# Side-chain requirements of an antibody interface with a cyanobacterial protein

The target was a putative restriction endonuclease domain-containing protein from Cyanobacteriota: MNVYTSVKSTSPETEPDGCIRFSDISWEQFEAIEAAFKDFRGVKFFYLDRLLQIMTVSPEHEIIKKTLCMLLEAYMRANGIRFYGKGGPTLGNRELGGRKEPDDSYDIGTQKIVPDIAIEVVITSGGINTLEFYKRLGVLEVWFWQNSQLSLYYLTGENYEQISRSTFLPDLDLELLLRCAKEPDRYDAVTELLANISPV

The starting binder was an antibody Fv: VH: EVQLVESGGGLVQPGGSLRLSCAASGFTFSDYAMHWVRQAPGKGLEWVASIYPGYGISYYADSVKGRFTISADTSKNTAYLQMNSLRAEDTAVYYCARPLYGYSPLGFAYWGQGTLVTVSS VL: DIQMTQSPSSLSASVGDRVTITCRASQSTPYPAAWYQQKPGKAPKLLIYSTSTLQSGVPSRFSGSRSGTDFTLTISSLQPEDFATYYCQQFNIDNKWTFGQGTKVEIK

The predicted pose of the binder on its target:
């Protein structure tokens, strides 16, 4: 591994995300750096307005991401909500001034080029303005998991506003989802969620 | 400067065909959706078709599906609307339009001047 | 299909009047609206996107809002150049686009 990072860990018994940030990086420089890492697994890039973040993700990050995915998909299927999991496709381009791979994303109802919901797991604080990036793409709803909390944002105009219910999943009990996501056994987490959701 | 210029409109008989072009400049063509919107004389705006050139994905209004084909040539920065089996109700000014951001669902910021298609016997 | 029912279809107003135009979606939708102004013989001009955000160069007398399935365009003090036809627009969950029928704003 040829990339060293310094990251403030929030969990002493897990491997933290590795993160390094650069300023004043042109798009051309970013593309050259990205190409140099083409065959290097486990590295994620986030570029916005001449700021570059290079991150290696921890096992904790991946477990949280997977757990949220399993819970959301179980909820949507149980409630007859058609969805398409897009994973973390690379989004953005030179004209938008940014490029990012979301942790997860979903289309609700039909498949789309721009996801309806983007999901970000945040283990470390600081960095590039993720909401500005998604605003430029027109992603309507952005979820953040940070410090075992969920916060949801909806694009209502020039800015995102924090919302207490998903506009795409309005009947989803976010407190139940959060409680289930904290269960140490992921199989039991899904079982608990399904046992407590209302049909319809 | 973002510019969109339609061409290819004209008079055509019912059942005939016509191909419209939308020449684009001032942006990276494949990074944006392109849309066709029409307006019959004295009527409102009607969305016709959309293409996402970088992904080769297209969508159509029910009123034109099966008769119209949207396409793009990224080497020429041009979107096309092939209109077959034309009907009198297809008479309209046809605009091409580009969204504000990439493929976003936020609205169409840039419009061409329009090209008139008249379907008449 | 989501339909956008725009009202009124026309209105007469004087310079300085407050004008309100409403677009109602036929069902609940998470998608925002856009608003366009069109003058005779011209292409539509984007006024508002993302329900309430003014496009660059659009005067601040224009505003947009949402309440439930109702999207609203407001002109706080009508000016002579505002006599035009206005359209709302929305993206449908089927990857289709829908325009309202239009509202013609005429001089009293």
């Amino acid at each position: 591994m040829n990339v060293y990072t310094s990251v403030k860990s929030t969990s002493p018994e897990t491997e933290p995300d590795g993160c390094i940030r650069f300023s004043d990086i042109s798009w051309e420089q970013f593309e050259a750096i990205e190409a140099a890492f083409k065959d290097f697994r486990g590295v994620k890039f986030f570029y916005l307005d001449r700021l570059l973040q290079i991150m290696t993700v921890s096992p904790e990050h991946e477990i949280i991401k997977k757990t949220l995915c399993m819970l959301l998909e179980a909820y949507m299927r149980a409630n007859g909500i058609r969805f398409y999991g897009k994973g973390g496709p690379t989004l953005g381009n030179r004209e938008l001034g940014g490029r990012k791979e979301p942790d997860d994303s979903y289309d609700i109802g039909t498949q789309k080029i721009v996801p309806d919901i983007a999901i970000e797991v945040v283990i470390t604080s600081g960095g590039i303005n993720t909401l500005e990036f998604y605003k430029r793409l027109g992603v309507l709803e952005v979820w953040f998991w940070q410090n075992s909390q969920l916060s949801l944002y909806y694009l209502t105009g020039e800015n995102y506003e924090q919302i207490s219910r998903s506009t795409f999943l309005p009947d989803l009990d976010l407190e139940l989802l959060l409680r289930c996501a904290k269960e140490p056994d992921r199989y039991d987490a899904v079982t608990e969620l399904l046992a407590n959701i209302s049909p319809v | 400067e973002v510019q969109l210029v339609e061409s290819g409109g004209g008079l055509v008989q019912p059942g005939g065909s016509l191909r419209l072009s939308c020449a684009a400049s001032g942006f990276t063509f494949s990074d944006y959706a392109m849309h066709w919107v029409r307006q019959a004389p004295g009527k409102g705006l009607e969305w016709v078709a959309s293409i996402y050139p970088g992904y080769g994905i297209s969508y159509y209004a029910d009123s034109v599906k099966g008769r119209f084909t949207i396409s793009a040539d990224t080497s020429k920065n041009t979107a096309y609307l092939q209109m077959n089996s034309l009907r009198a109700e297809d008479t309209a000014v046809y605009y091409c339009a580009r969204p504000l951001y990439g493929y976003s669902p936020l609205g169409f910021a840039y419009w061409g001047q329009g090209t008139l298609v008249t379907v008449s016997s | 299909d989501i339909q956008m029912t725009q009202s009124p279809s026309s209105l007469s107003a004087s310079v300085g009047d407050r004008v309100t135009i409403t677009c109602r979606a036929s069902q609940s939708t998470p998608y925002p609206a856009a608003w366009y102004q069109q003058k005779p013989g011209k292409a539509p001009k984007l006024l508002i996107y993302s329900t309430s955000t003014l496009q660059s160069g659009v005067p601040s007398r224009f505003s947009g809002s949402r309440s439930g399935t109702d999207f609203t365009l407001t002109i706080s003090s009508l000016q002579p150049e505002d006599f035009a036809t206005y359209y709302c627009q929305q993206f449908n969950i089927d990857n289709k686009w829908t325009f309202g029928q239009g509202t013609k704003v005429e001089i009293k």

Binder residues carry the prefix H: (heavy chain) or L: (light chain), target residues have none, and numbering is sequential along each chain. All structures and binding outcomes described here were computed, and none was measured.

The site combined helices, strands and loops. The heavy chain met Asn93, Glu95 and Leu96, gathered aromatic rings around Ile113, and extended CDR-H3 to Arg136, Gly138 and Leu155. The light chain covered the nonpolar side chains of Leu140 and Phe168, with polar contacts that included Thr110, Gln111, Asp116 and the loop bearing Gly157 and Glu158. Each mutant was made from and compared with the reference, the best design up to that point.

## The heavy-chain loops and CDR-L3

H:Leu106Val shortened a CDR-H3 side chain that rested against Gly138 and Leu155. The result was a large predicted loss, and the starting design remained the reference. The mutant could not be placed reliably on the target, so its contacts were unknown. Valine branches closer to the backbone than leucine and may have lacked the reach or shape for this surface.

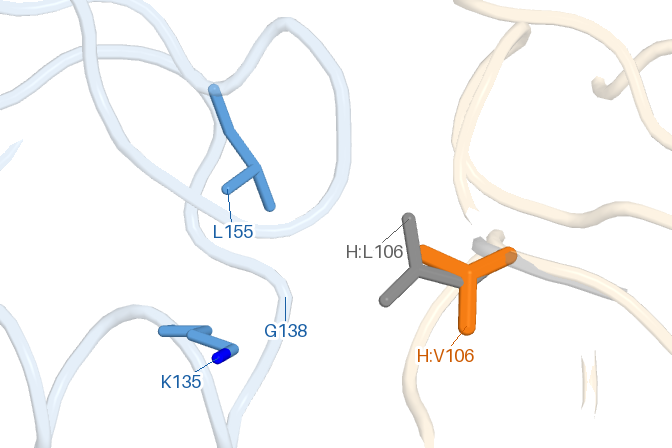
H:Leu106Val superimposed on the reference pose near Lys135, Gly138 and Leu155, with the old side chain gray, the new one orange and target residues blue. Only one of the repeated predictions is pictured each time, with dashes for its possible hydrogen bonds; the text counts only contacts that most of the models share.

H:Gly26Lys put a long, positive side chain in place of a CDR-H1 glycine that only grazed Glu95. It was predicted to be damaging and was dropped. No dependable model of the complex emerged. With so little direct contact to lose, the cost may have lain in loop shape, since glycine permits backbone angles unfavorable to other residues.

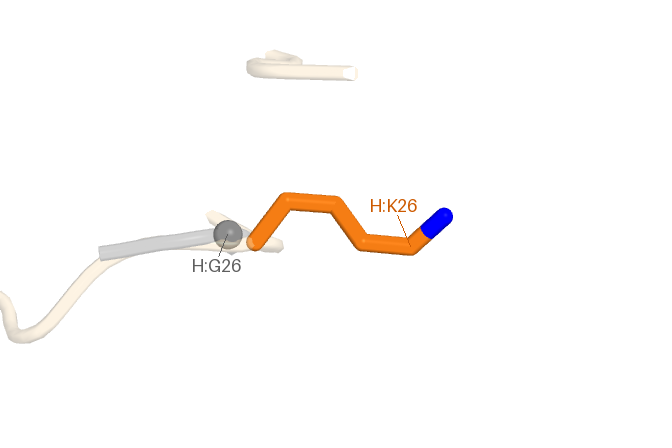
H:Gly26Lys superimposed on the reference pose, with no target residue near enough to be drawn.

In H:Tyr101Gln + L:Asn95Leu, the outgoing tyrosine had lain against Leu96 and Arg136, and the asparagine had hydrogen-bonded to the Gln111 backbone. The pair was predicted to be severely damaging and was discarded. Its binding geometry was uncertain. Glutamine lacks a broad ring and the leucine side chain cannot hydrogen-bond, so either edit could have been responsible.

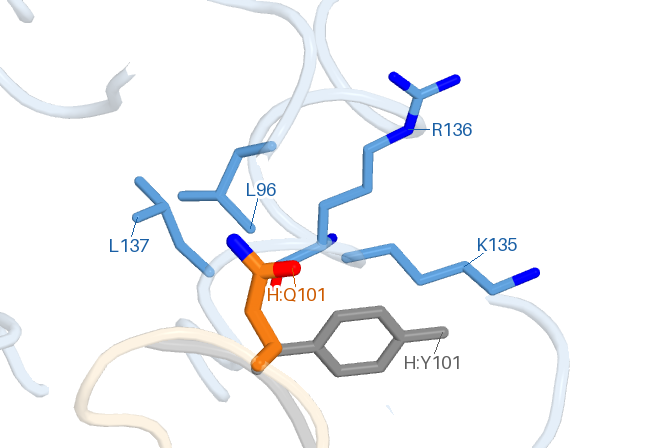
H:Tyr101Gln superimposed on the reference pose beside Leu96, Lys135, Arg136 and Leu137.

L:Phe91Gly removed a CDR-L3 ring that had no persistent contact with the target. A large predicted gain made this mutant the reference. The glycine made no lasting contact either, but H:Tyr103 now reached Leu137, while the backbone of L:Ile93 lost its hydrogen bond to Thr110. Removing bulk may have let the neighboring CDR-H3 settle differently, although the contacts alone did not explain so large an effect.

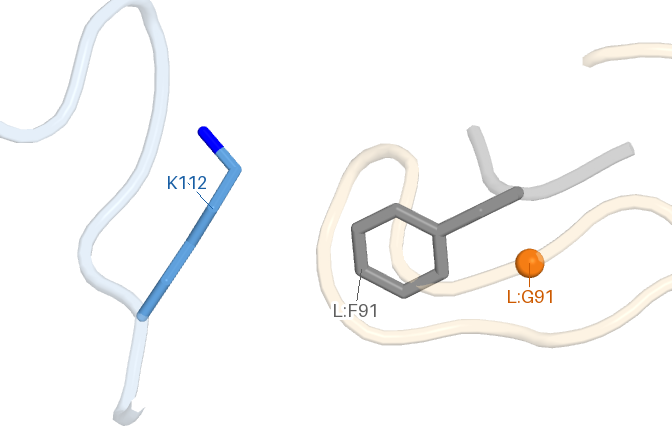
L:Phe91Gly, shown with target Lys112.

## The heavy chain around Asn93 and Glu95

H:Gly54Glu + H:Tyr55Phe altered CDR-H2, where the glycine had no stable partner and the tyrosine leaned on Ile113. The combination was predicted to be advantageous, and both edits were carried forward. H:Glu54 hydrogen-bonded to Asn93, H:Phe55 kept the Ile113 contact, and H:Thr28 picked up packing and hydrogen bonds with Glu95. A carboxylate suits an asparagine amide, and packing on isoleucine needs no hydroxyl, but the contributions of the two edits were not separated.

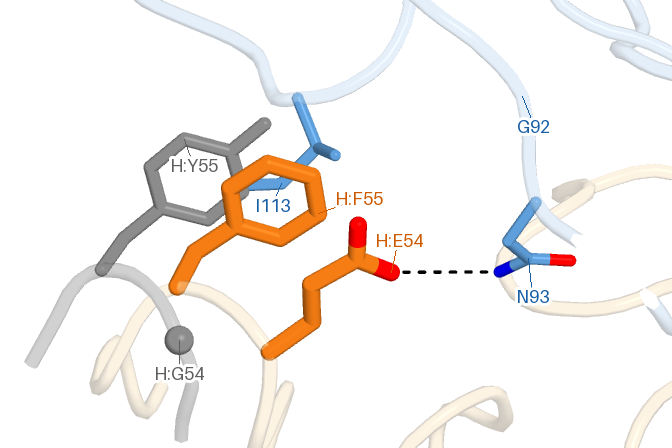
H:Gly54Glu + H:Tyr55Phe beside Gly92, Asn93 and Ile113.

H:Tyr32Val replaced a CDR-H1 tyrosine that both packed against Glu95 and hydrogen-bonded to it. This produced a predicted gain and a new reference. Valine retained the packing, H:Arg98 formed a salt bridge with Glu95, H:Asp31 bonded to the Arg94 backbone, and H:Tyr101 regained contact with Leu96. The light chain gave up some contact with Gly157 and Glu158. The smaller residue plausibly allowed Glu95 to exchange a neutral partner for a charged one.

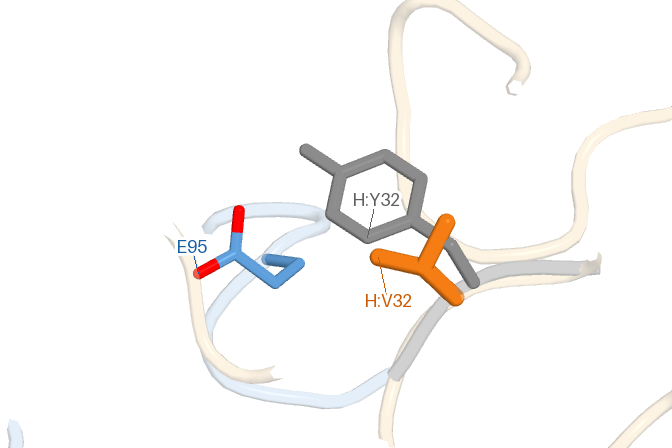
H:Tyr32Val next to target Glu95.

## The Glu95 helix and the light-chain surface

H:Phe27Asn + L:Tyr31Arg changed a phenylalanine at the fringe of Glu95 and a CDR-L1 tyrosine that hydrogen-bonded to Lys112 and Asp116 while lying against Lys112, Leu140 and Phe168. The mutant was predicted to be tolerated, without displacing the reference. H:Asn27 stayed peripheral. L:Arg31 formed a salt bridge with Asp116 and kept packing on Lys112 and Leu140, but not Phe168. Its positive charge lay close to that of Lys112, which may have offset the new attraction.

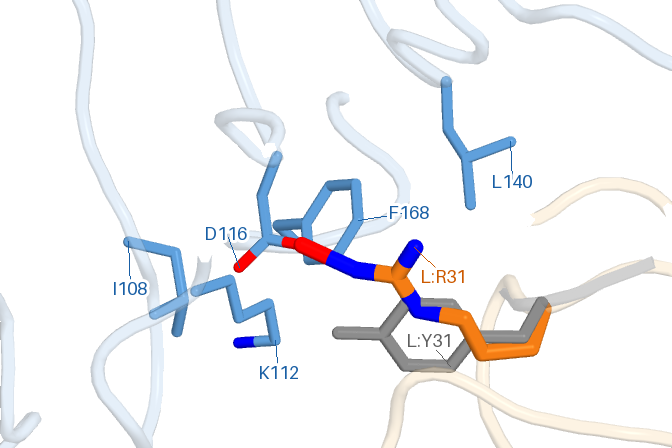
L:Tyr31Arg among Ile108, Lys112, Asp116, Leu140 and Phe168.

H:Thr28Asn exchanged a threonine that held Glu95 through packing and through backbone and side-chain hydrogen bonds. Predicted binding was essentially unchanged, and threonine was retained. Asparagine scarcely reached Glu95, and the light-chain hydrogen bond to the Glu158 backbone passed from L:Ser52 to L:Thr53. The threonine contacts thus appeared dispensable, perhaps because H:Arg98 and H:Val32 still engaged Glu95.

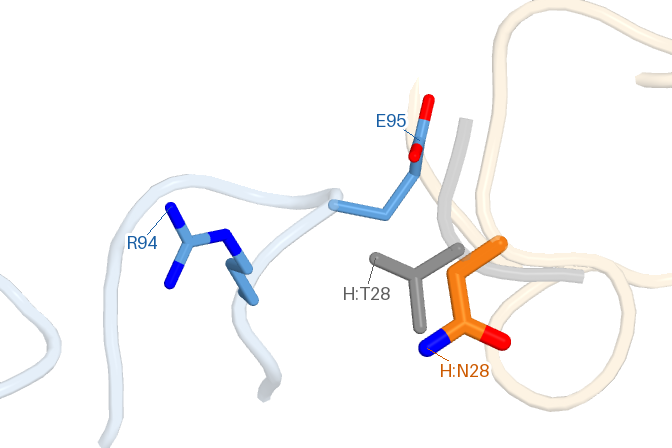
H:Thr28Asn alongside Arg94 and Glu95.

In H:Gly102Thr + L:Thr53Gly, the CDR-H3 glycine had only skimmed Asn93, Glu95 and Leu96, whereas the CDR-L2 threonine had rested on Glu158. Neither a gain nor a loss was predicted, so the reference stood. H:Thr102 packed against the residues that glycine had skimmed, while L:Gly53 was left with marginal contact and H:Ser104 lost its hold on Arg136 and Leu137. Packing added in one place may have balanced packing removed in another.

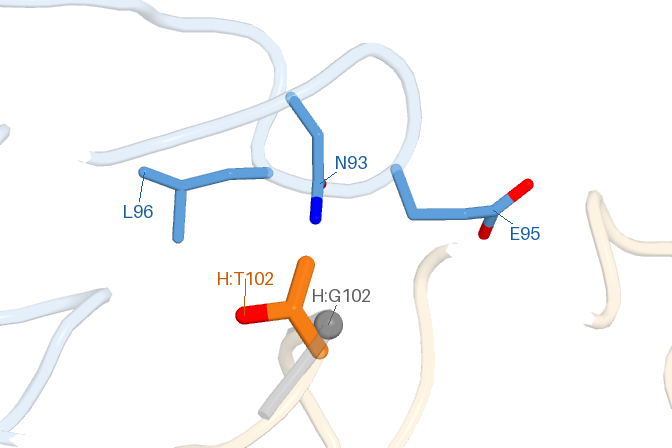
H:Gly102Thr facing Asn93, Glu95 and Leu96.

## Around Lys112, Ile113 and Val114

L:Asn92Tyr enlarged a CDR-L3 residue that made only glancing contact with Lys112. The edit was predicted to be tolerated and was not adopted. The ring settled against Val114, while L:Asp94 lost its hydrogen bond to Thr110. There seemed to be room for an aromatic group here, but little net reward for filling it.

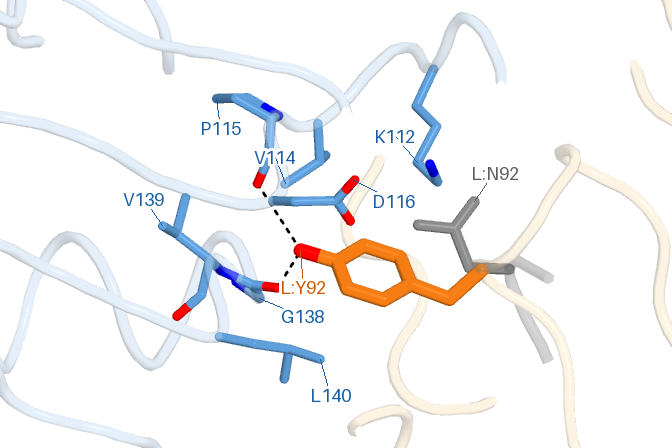
L:Asn92Tyr with nearby target residues, including Lys112, Val114, Asp116 and Leu140.

H:Tyr103Lys + L:Tyr31Leu replaced two tyrosines. The first had spanned Ile113, Val114 and Leu137 and bonded to the Gly92 backbone, and the second had engaged Lys112, Asp116, Leu140 and Phe168. A large predicted loss followed, and the mutant was set aside. H:Lys103 kept only Ile113, L:Leu31 merely brushed Leu140 and Tyr154, and H:Thr28 disengaged from Glu95. Neither replacement could combine flat packing with a hydroxyl, a likely cause of the loss, though the share of each was unknown.

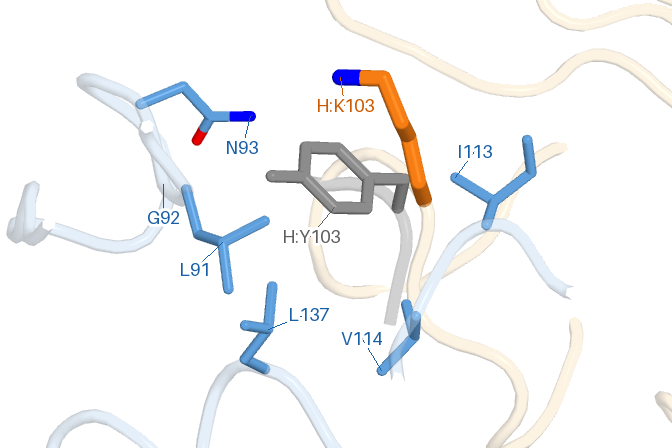
H:Tyr103Lys amid Leu91, Gly92, Asn93, Ile113, Val114 and Leu137.

## The flanking loops

H:Glu54Gln + L:Asp94Asn converted two acids to amides. The glutamate had hydrogen-bonded to Asn93, and the aspartate had bonded to and packed against Thr110. The predicted effect was neutral, and the acids were kept. H:Gln54 preserved the Asn93 bond and also reached the Gly92 backbone, whereas L:Asn94 retained only packing. This suggested that negative charge was not essential at either position.

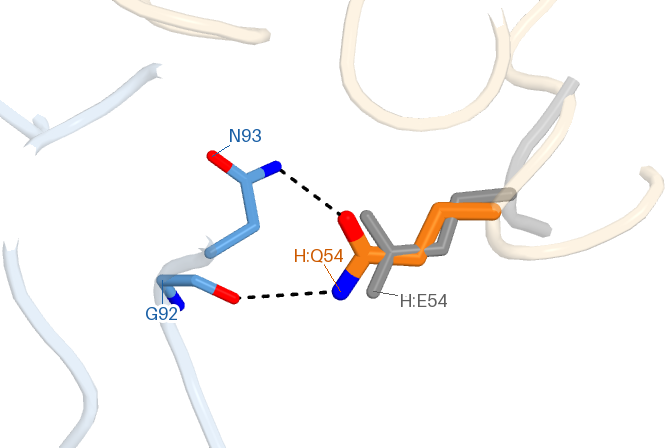
H:Glu54Gln near Gly92 and Asn93.

L:Ser50Tyr introduced a ring where a small CDR-L2 residue had hydrogen-bonded to the Gly157 backbone. It was predicted to be tolerated, leaving the reference in place. Tyrosine bonded to the backbones of Lys135 and Gly138 and packed against both residues, as well as Leu155 and Gly157. However, H:Tyr101, H:Ser104 and H:Leu106 lost packing on Leu96, Leu137 and Gly138, respectively. The ring may have won its contacts at the expense of CDR-H3.

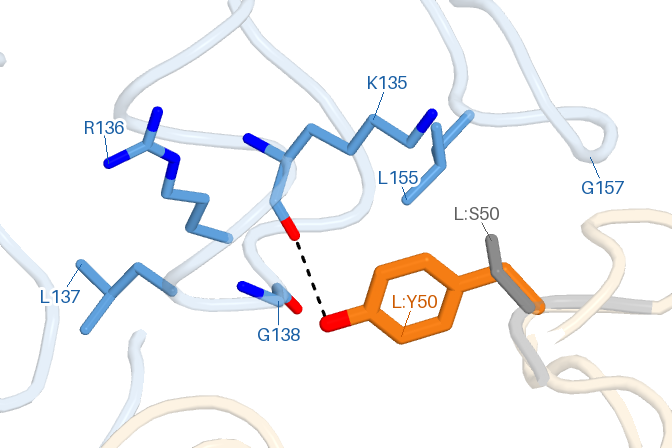
L:Ser50Tyr beside Lys135 through Gly138, Leu155 and Gly157.

H:Phe27Leu + H:Tyr59Trp changed two peripheral rings, the first in faint contact with Glu95 and the second with Gln111 and Ile113. Predicted binding stayed about level, and neither edit was carried forward. Leucine remained marginal, tryptophan packed against Ile113, and H:Thr28 lost its side-chain hydrogen bond to Glu95. Ile113 was already well covered, so further packing may have had little to add.

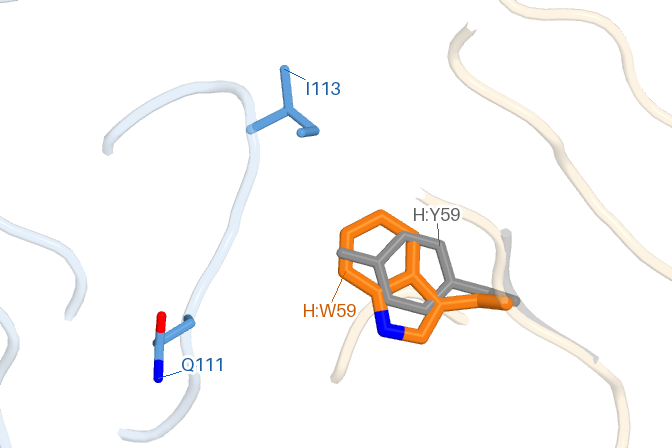
H:Tyr59Trp close to Gln111 and Ile113.

## The interface as a whole

The best design was L:Phe91Gly + H:Gly54Glu + H:Tyr55Phe + H:Tyr32Val, which showed a large predicted gain over the start and a confidently modelled interface.

Its sequence was: VH: EVQLVESGGGLVQPGGSLRLSCAASGFTFSDVAMHWVRQAPGKGLEWVASIYPEFGISYYADSVKGRFTISADTSKNTAYLQMNSLRAEDTAVYYCARPLYGYSPLGFAYWGQGTLVTVSS VL: DIQMTQSPSSLSASVGDRVTITCRASQSTPYPAAWYQQKPGKAPKLLIYSTSTLQSGVPSRFSGSRSGTDFTLTISSLQPEDFATYYCQQGNIDNKWTFGQGTKVEIK

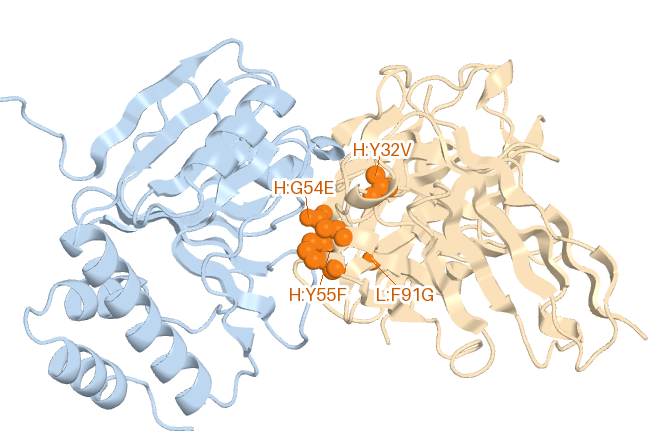
The final complex, with the target pale blue, the binder pale orange and side chains that differ from the start as orange spheres.

The predictions favored a nonpolar center, with H:Tyr52, H:Phe55, H:Ile57 and H:Tyr103 around Ile113, H:Tyr101 against Leu96 and Arg136, and leucine over valine at H:106. They also favored a residue at L:31 able both to pack on Leu140 and to bond with Asp116, as tyrosine and arginine did. The evidence for H:101, H:103 and L:31 came only from paired edits. Around this center, the preferred arrangement offered Asn93 a hydrogen-bonding acid or amide at H:54 and paired Glu95 with H:Arg98.

Smaller residues were favored at L:91 (glycine) and H:32 (valine), apparently because they let neighbors engage the target, whereas extra bulk at L:50, L:92 or H:59 added contacts without a predicted gain. The changes to avoid, on these predictions, were shortening H:Leu106, placing lysine at H:26, and stripping the CDR-H3 tyrosines of their rings while also removing the polar side chains at L:31 or L:95.